Amino acid replacements in a minibinder against Immunity protein 50

The target is Immunity protein 50 from Gilliamella apicola.

Target sequence: MYWNELDGSFLLNKVFSNPVKINEIDIFDIRIDREGATVIITFDLIDELPDNPLPKWIKGYNRCRCGINCGCVSAIKIEGISTNMPAKIKIDKNDHYNEVSINGSTIYLYLKCTHIQFMGPSVYISN

Starting binder sequence: MLTKEEIEEFESSMEELLEFFIEQVKKGNGEKQAKHVKKMIENLFEQFEDVEEMYEAEEEEEE

Here is the predicted structure of the unmutated complex.
């Protein structure tokens, strides 16, 4: 599955010349908002950078920040929160719900929701 | 300028959000979901604006 298949991938489709496979991420933030039963996960793509940047983006970027906004979350499990959370992410869609599975050396996250919207990408420099 | 395909992609995303919102209203969750749906709509418009800026920059290069 590709990030480009999610709702909200309009900008992603323009700043990457090729489809971006859903695979490895580095999690930065997990936000649970009981209002609307939403979970927002913010992460960097591992080994993927935009090759067709927006004019306003900083030159020389080496990080790509994205997110997913998960709506109507009915289940969530989280273990292994740490200051470094590289992981593999998998999104399974069926007719009634979506399952998000994140498995890293320390982090485990599972959630079940009815809608997922892709957020970003944006870019920055990290040294 | 946005292409016909890009406009259709935007319209499809908006239709999907509307269907999601209508389903929540039918379940009695409309008030709770309004803020969430607004945020998703704002994200789509922000992406559209960014792509328009990209096209504007391309036009300037041709001159």
């Amino acid at each position: 599955m590709y990030w480009n298949e999610l709702d909200g991938s309009f900008l992603l489709n323009k700043v990457f010349s090729n489809p971006v496979k859903i695979n490895e991420i580095d999690i930065f933030d997990i936000r649970i908002d009981r209002e609307g039963a939403t979970v927002i996960i913010t992460f960097d793509l591992i080994d993927e950078l935009p090759d067709n940047p927006l004019p306003k983006w900083i030159k020389g970027y080496n990080r790509c920040r994205c997110g997913i906004n998960c709506g109507c979350v009915s289940a969530i499990k989280i273990e292994g929160i740490s200051t470094n959370m590289p992981a593999k992410i998998k999104i399974d869609k069926n007719d009634h719900y979506n399952e998000v599975s994140i498995n890293g050396s320390t982090i485990y996250l599972y959630l079940k929701c009815t809608h997922i919207q892709f957020m970003g990408p944006s870019v920055y420099i990290s040294n | 300028m946005l292409t016909k395909e890009e406009i259709e992609e935007f319209e499809s995303s908006m239709e999907e959000l509307l269907e999601f919102f209508i389903e929540q209203v039918k379940k009695g969750n409309g008030e709770k979901q309004a803020k969430h749906v607004k945020k998703m709509i704002e994200n789509l418009f922000e992406q559209f604006e960014d792509v328009e800026e990209m096209y504007e920059a391309e036009e300037e290069e041709e001159e």

All structures and binding changes described here are predictions of a computational model, not measurements.

The first mutant, E6A+F20R+A57M, is compared with the starting design, the initial reference. There, binder E6 touches target F10 and forms a salt bridge with K14, F20 lies against target C72 and H115, and A57 meets target P55. Computed binding goes down sharply, and the binder cannot be placed reliably. Losing a salt bridge and aromatic packing may contribute, but no replacement is isolated.

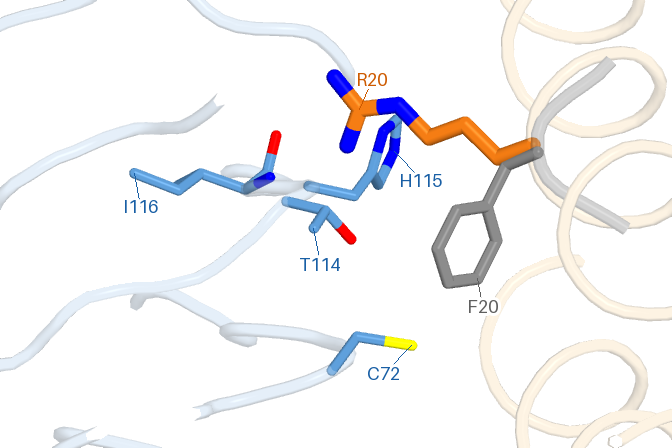
F20R, overlaid on the reference pose near target C72 and H115, with the old side chain gray, the new one orange and target residues blue. Only one of the repeated predictions is pictured each time, with dashes for its possible hydrogen bonds; a bond that most other predictions lack is treated as absent in the text.

H36Y enlarges a binder ring that rests on target T38 and G71. Computed binding is essentially unchanged. The tyrosine keeps both contacts and adds hydrogen bonds to target H115 and the G71 backbone, apparently without net benefit.

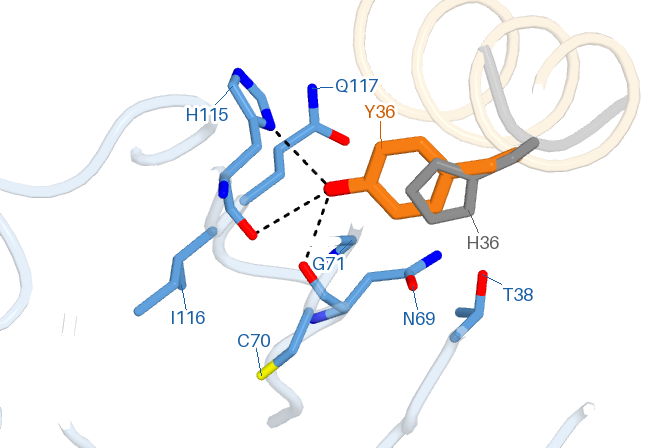
H36Y beside target T38, G71 and H115.

D50S replaces a binder aspartate that touches target L54 and pairs with K56. The predicted effect is neutral. Serine contacts target L11 instead, suggesting that the salt bridge is dispensable here.

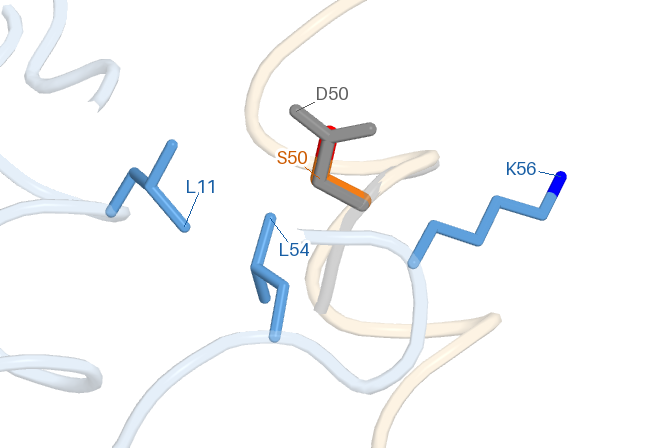
D50S with target L11, L54 and K56.

F48N+V51A+A57R alters the binder's second helix, where F48 touches target F10, V51 sits among target F10, L11 and K14, and A57 meets target P55. The mutant is predicted to diminish binding and has no dependable pose. Removing nonpolar surface opposite target F10 and L11 is one plausible cause.

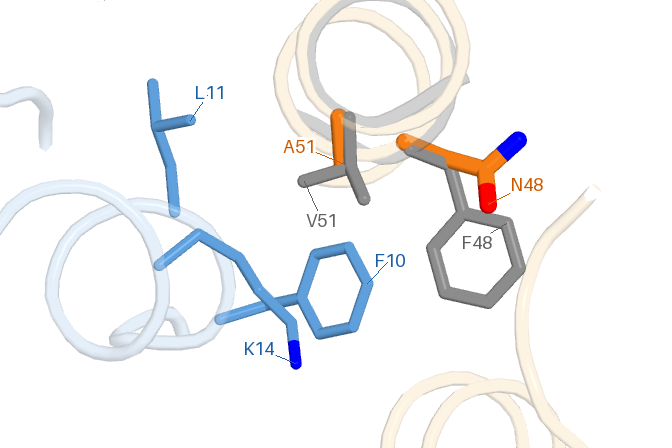
V51A and F48N with target F10, L11 and K14.

In E9K+E16P+L44I, the original binder E9 touches target F10 and hydrogen-bonds to N13, E16 lies near the like-charged target D7, and L44 grazes target D7, G8 and Q117. The predicted effect is strongly negative, and the new contacts are uncertain. Proline may disrupt the first helix, although the other replacements could share responsibility.

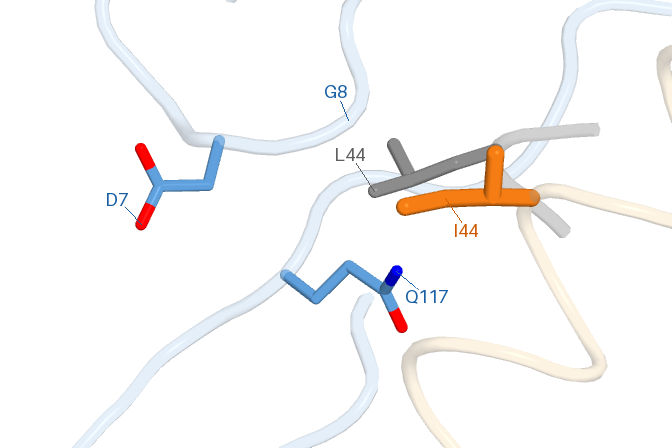
L44I near target D7, G8 and Q117.

Q47L replaces a binder glutamine that hydrogen-bonds to the backbone of target G8, F10 and L11 and leans on the latter two. Computed binding goes down, leaving no trustworthy placement. Leucine is similar in size but lacks the amide, so those hydrogen bonds probably help anchor the helix.

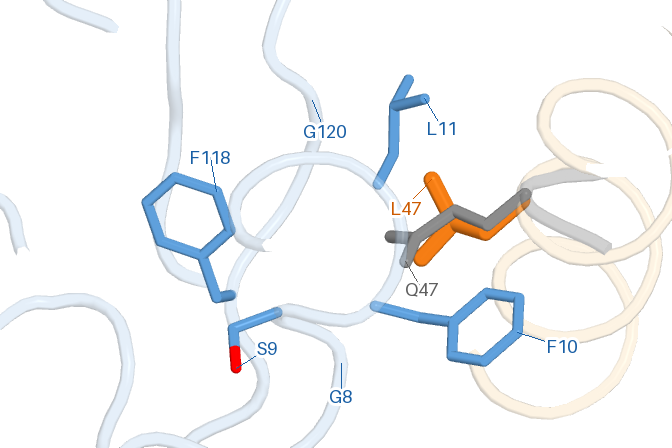
Q47L with target G8, S9, F10 and L11.

F48K, again made in the starting design, puts lysine in place of the binder ring lying against target F10. Computed binding goes up, and this mutant becomes the reference. The lysine only brushes target F10, while binder L2 now settles against it. Removing the ring may allow a better fit around this target residue. Its removal alone therefore seems unlikely to explain the earlier decline with F48N+V51A+A57R.

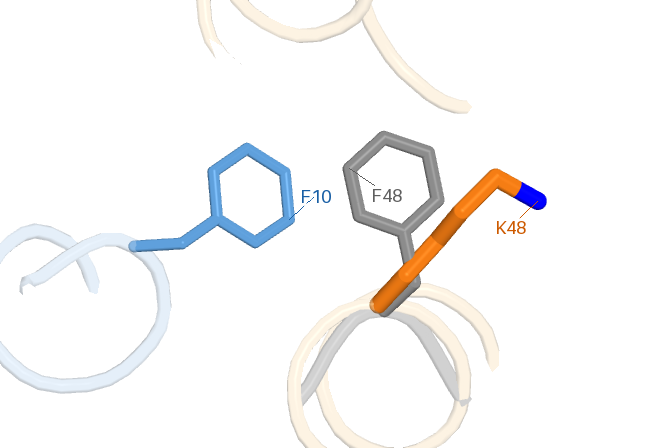
F48K beside target F10.

E6D+H36Y+M54L changes binder E6, which contacts target F10 and K14; H36, which touches target G71 and hydrogen-bonds to T38; and M54, which meets target L54. The combination is predicted to boost binding and is carried forward. Binder D6 and L54 preserve their predecessors' contacts, while Y36 spreads over target T38, N69, G71 and H115 and hydrogen-bonds to H115. Binder L44 also takes over from N43 in packing against target Q117. The broader tyrosine contact may help, but H36Y alone is neutral in the starting design, so the other replacements or the K48 background probably matter.

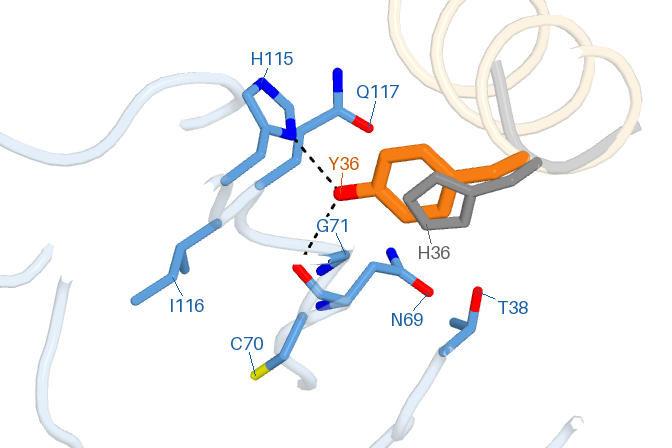
H36Y among target T38, N69, G71 and H115.

L17I+N43E+Y55N involves binder L17, which grazes target H115; N43, hydrogen-bonded to target Q117 and the F118 backbone; and Y55, hydrogen-bonded to target K14. Computed binding stays about level, and the reference stands. I17 fits more closely against target H115, E43 trades its hydrogen bonds for contact with target M119, and N55 keeps the bond to target K14. Binder F10 gains contact with target F10 as binder A57 leaves target P55, so gains and losses may cancel.

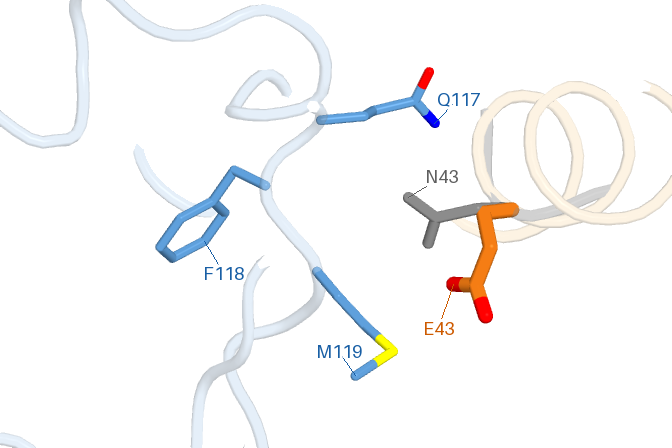
N43E with target Q117, F118 and M119.

N43E alone replaces the same binder amide bonded to target Q117 and F118. No appreciable change in binding is predicted. Glutamate hydrogen-bonds to target N69 and rests on M119, apparently an even exchange.

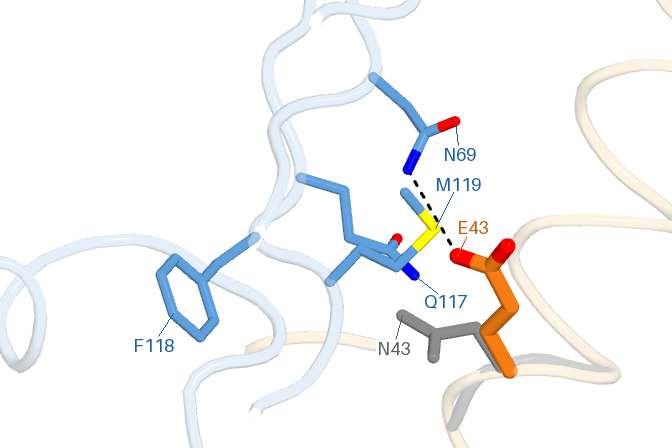
N43E with target N69, Q117, F118 and M119.

E58K reverses the charge of a binder residue that scarcely reaches target N52. The predicted effect is negligible. Lysine forms a hydrogen bond to that asparagine, probably worth little at the edge of the interface, where water competes.

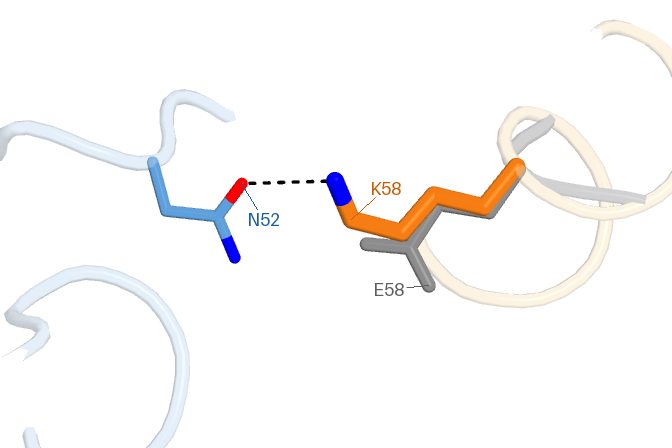
E58K beside target N52.

In M40I+D50M+L54F, binder M40 initially lies against target N69 and Q117, D50 touches target L11 and L54 and pairs with K56, and binder L54 meets target L54. Computed binding goes down. I40 adds contact with target H115, M50 loses the salt bridge, and F54 extends to target K14 and N52. Meanwhile, binder L2 and D6 leave target F10, and binder E9 loses its bond to target N13. Since D50S tolerates losing the bridge, altered side-chain shapes unsettling the binder's N-terminal contacts seem a likelier cause.

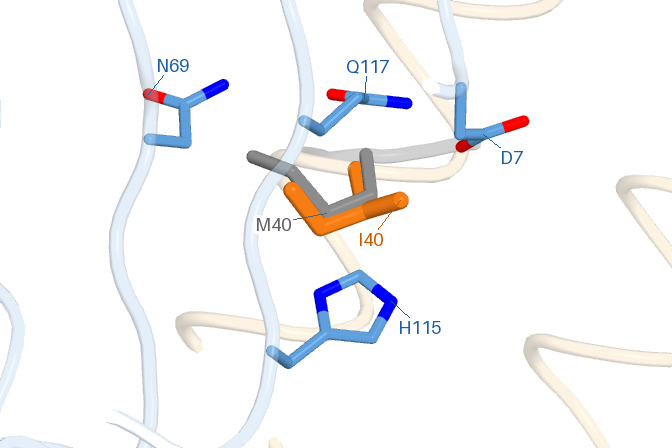
M40I near target N69, H115 and Q117.

A57M lengthens the small binder side chain facing target P55. The predicted effect is negative. Methionine still touches that proline, so the contacts do not explain the decline. A preference for a small residue would fit both earlier mutants that enlarge this position.

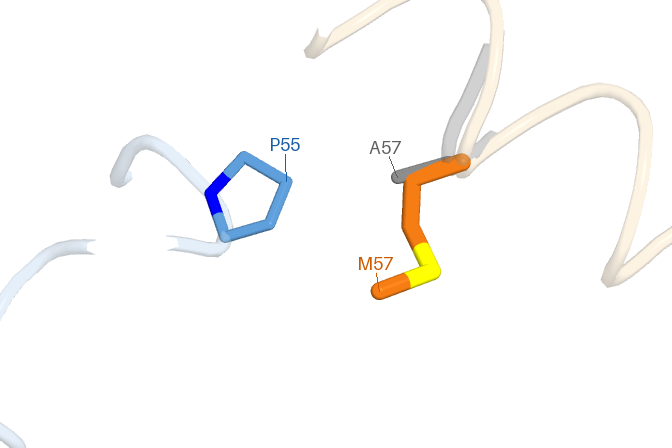
A57M beside target P55.

E16I+F20K+M40E replaces binder E16, next to target D7; F20, against target C72 and H115; and M40, against target N69 and Q117. Together they are predicted to diminish binding. I16 stays on target D7, K20 loses target C72, and E40 hydrogen-bonds to target N69 but loses a backbone bond to Q117. Binder Q33, Y36 and L44 also shed packing contacts. Placing charges at two nonpolar positions probably outweighs any relief of repulsion near target D7.

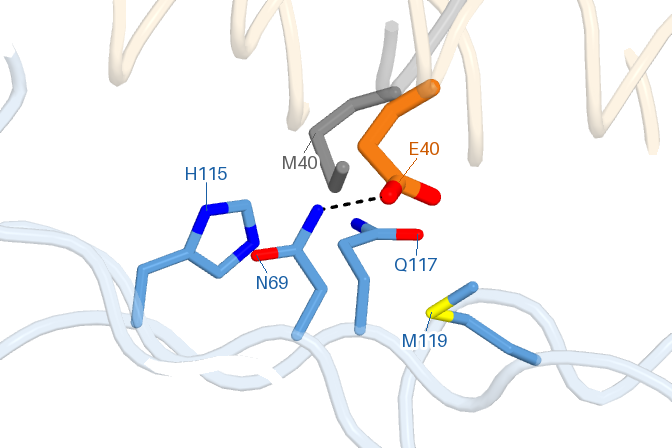
M40E with target N69, H115, Q117 and M119.

Y36R+N43V+E53N changes the binder tyrosine spanning target T38, N69, G71 and H115, the asparagine bonded to target Q117 and F118, and a glutamate skimming target P55 and K56. Computed binding goes down steeply, and no reliable complex emerges. Loss of the tyrosine's broad, flat contact is a likely contributor, though it is not tested separately.

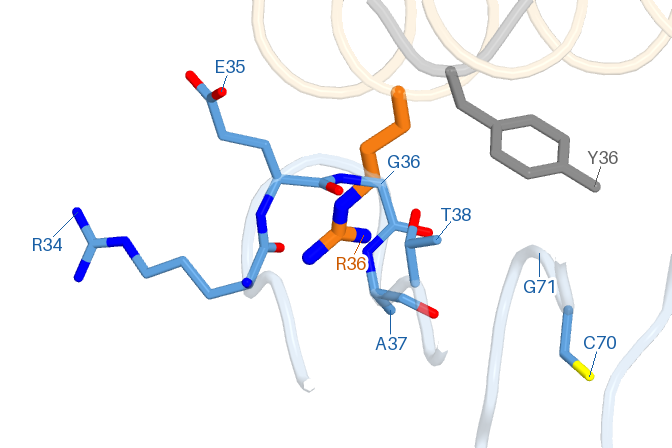
Y36R, overlaid on the reference pose near target E35, T38, C70 and G71.

E46K reverses a binder charge that has no persistent target contact. Computed binding holds roughly steady, and the reference is retained. The lysine likewise finds no lasting partner, and a new salt bridge between binder E53 and target K56 brings no evident advantage.

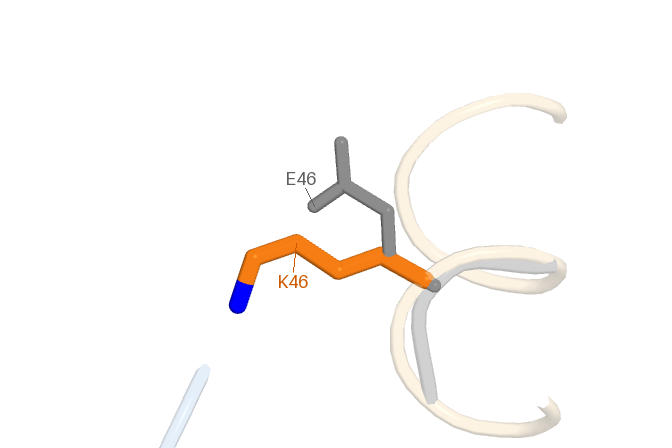
E46K, with no target residue near enough to be drawn.

E16A+M40L+N43E replaces the binder glutamate beside target D7, the methionine on target N69 and Q117, and the asparagine bonded to target Q117 and F118. The predicted effect is positive, making this mutant the reference. A16 only grazes target D7 and H115, L40 keeps the methionine's contacts, and E43 touches target M119 and hydrogen-bonds to the G120 backbone. Binder S13 shifts its hydrogen bond from target D7 to the G8 backbone, binder F20 gains target G71, and binder K35 loses a salt bridge to target E35. Because N43E alone is neutral, the gain may reflect relieving repulsion at position 16 while preserving the helix and nonpolar packing, though neither E16A nor M40L is isolated.

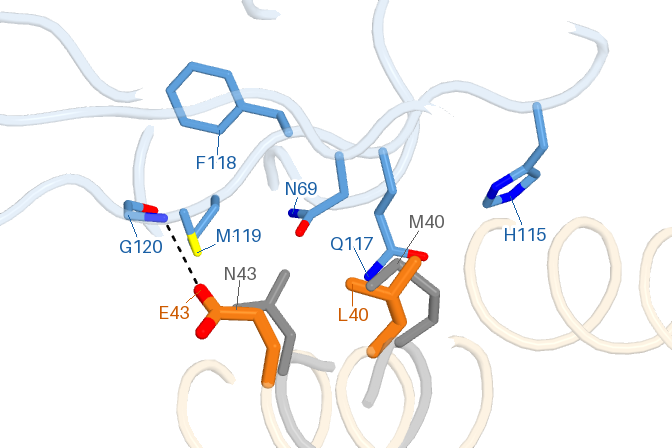
M40L and N43E with target N69, Q117, M119 and G120.

This mutant is the best design overall. It carries E6D+E16A+H36Y+M40L+N43E+F48K+M54L, and its computed binding is far above that of the start.

Final binder sequence: MLTKEDIEEFESSMEALLEFFIEQVKKGNGEKQAKYVKKLIEELFEQKEDVEELYEAEEEEEE

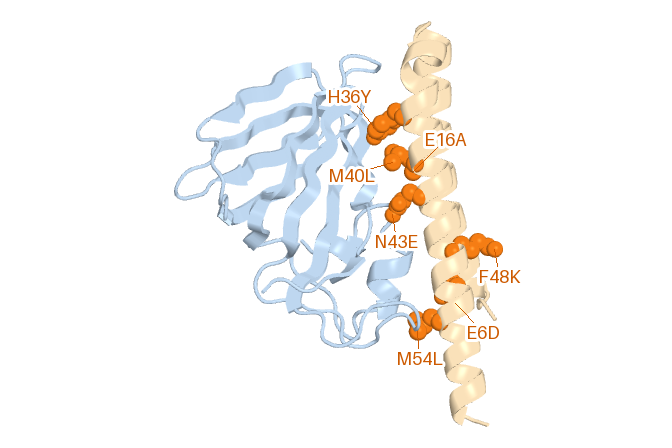
The final complex, with the target pale blue, the binder pale orange and side chains that differ from the start as orange spheres.

The predictions favor a binder that covers two target patches. Around target G8, F10, L11 and K14, they favor glutamine at binder position 47 for backbone hydrogen bonds and lysine over phenylalanine at 48, with nonpolar L2 and V51 and an acidic residue at 6 supplying further contacts. Across target T38, N69, G71, C72, H115 and Q117, they favor aromatic residues at binder positions 20 and 36 and a nonpolar residue such as leucine at 40, with a small neutral residue at 16 beside target D7. These latter preferences rest mainly on combined replacements.

The modelled results argue against leucine at binder position 47 and against enlarging A57, and less directly against proline in the first helix or charges at 20, 36 and 40. Extra polar contacts to target N52 or K56 offer little predicted benefit.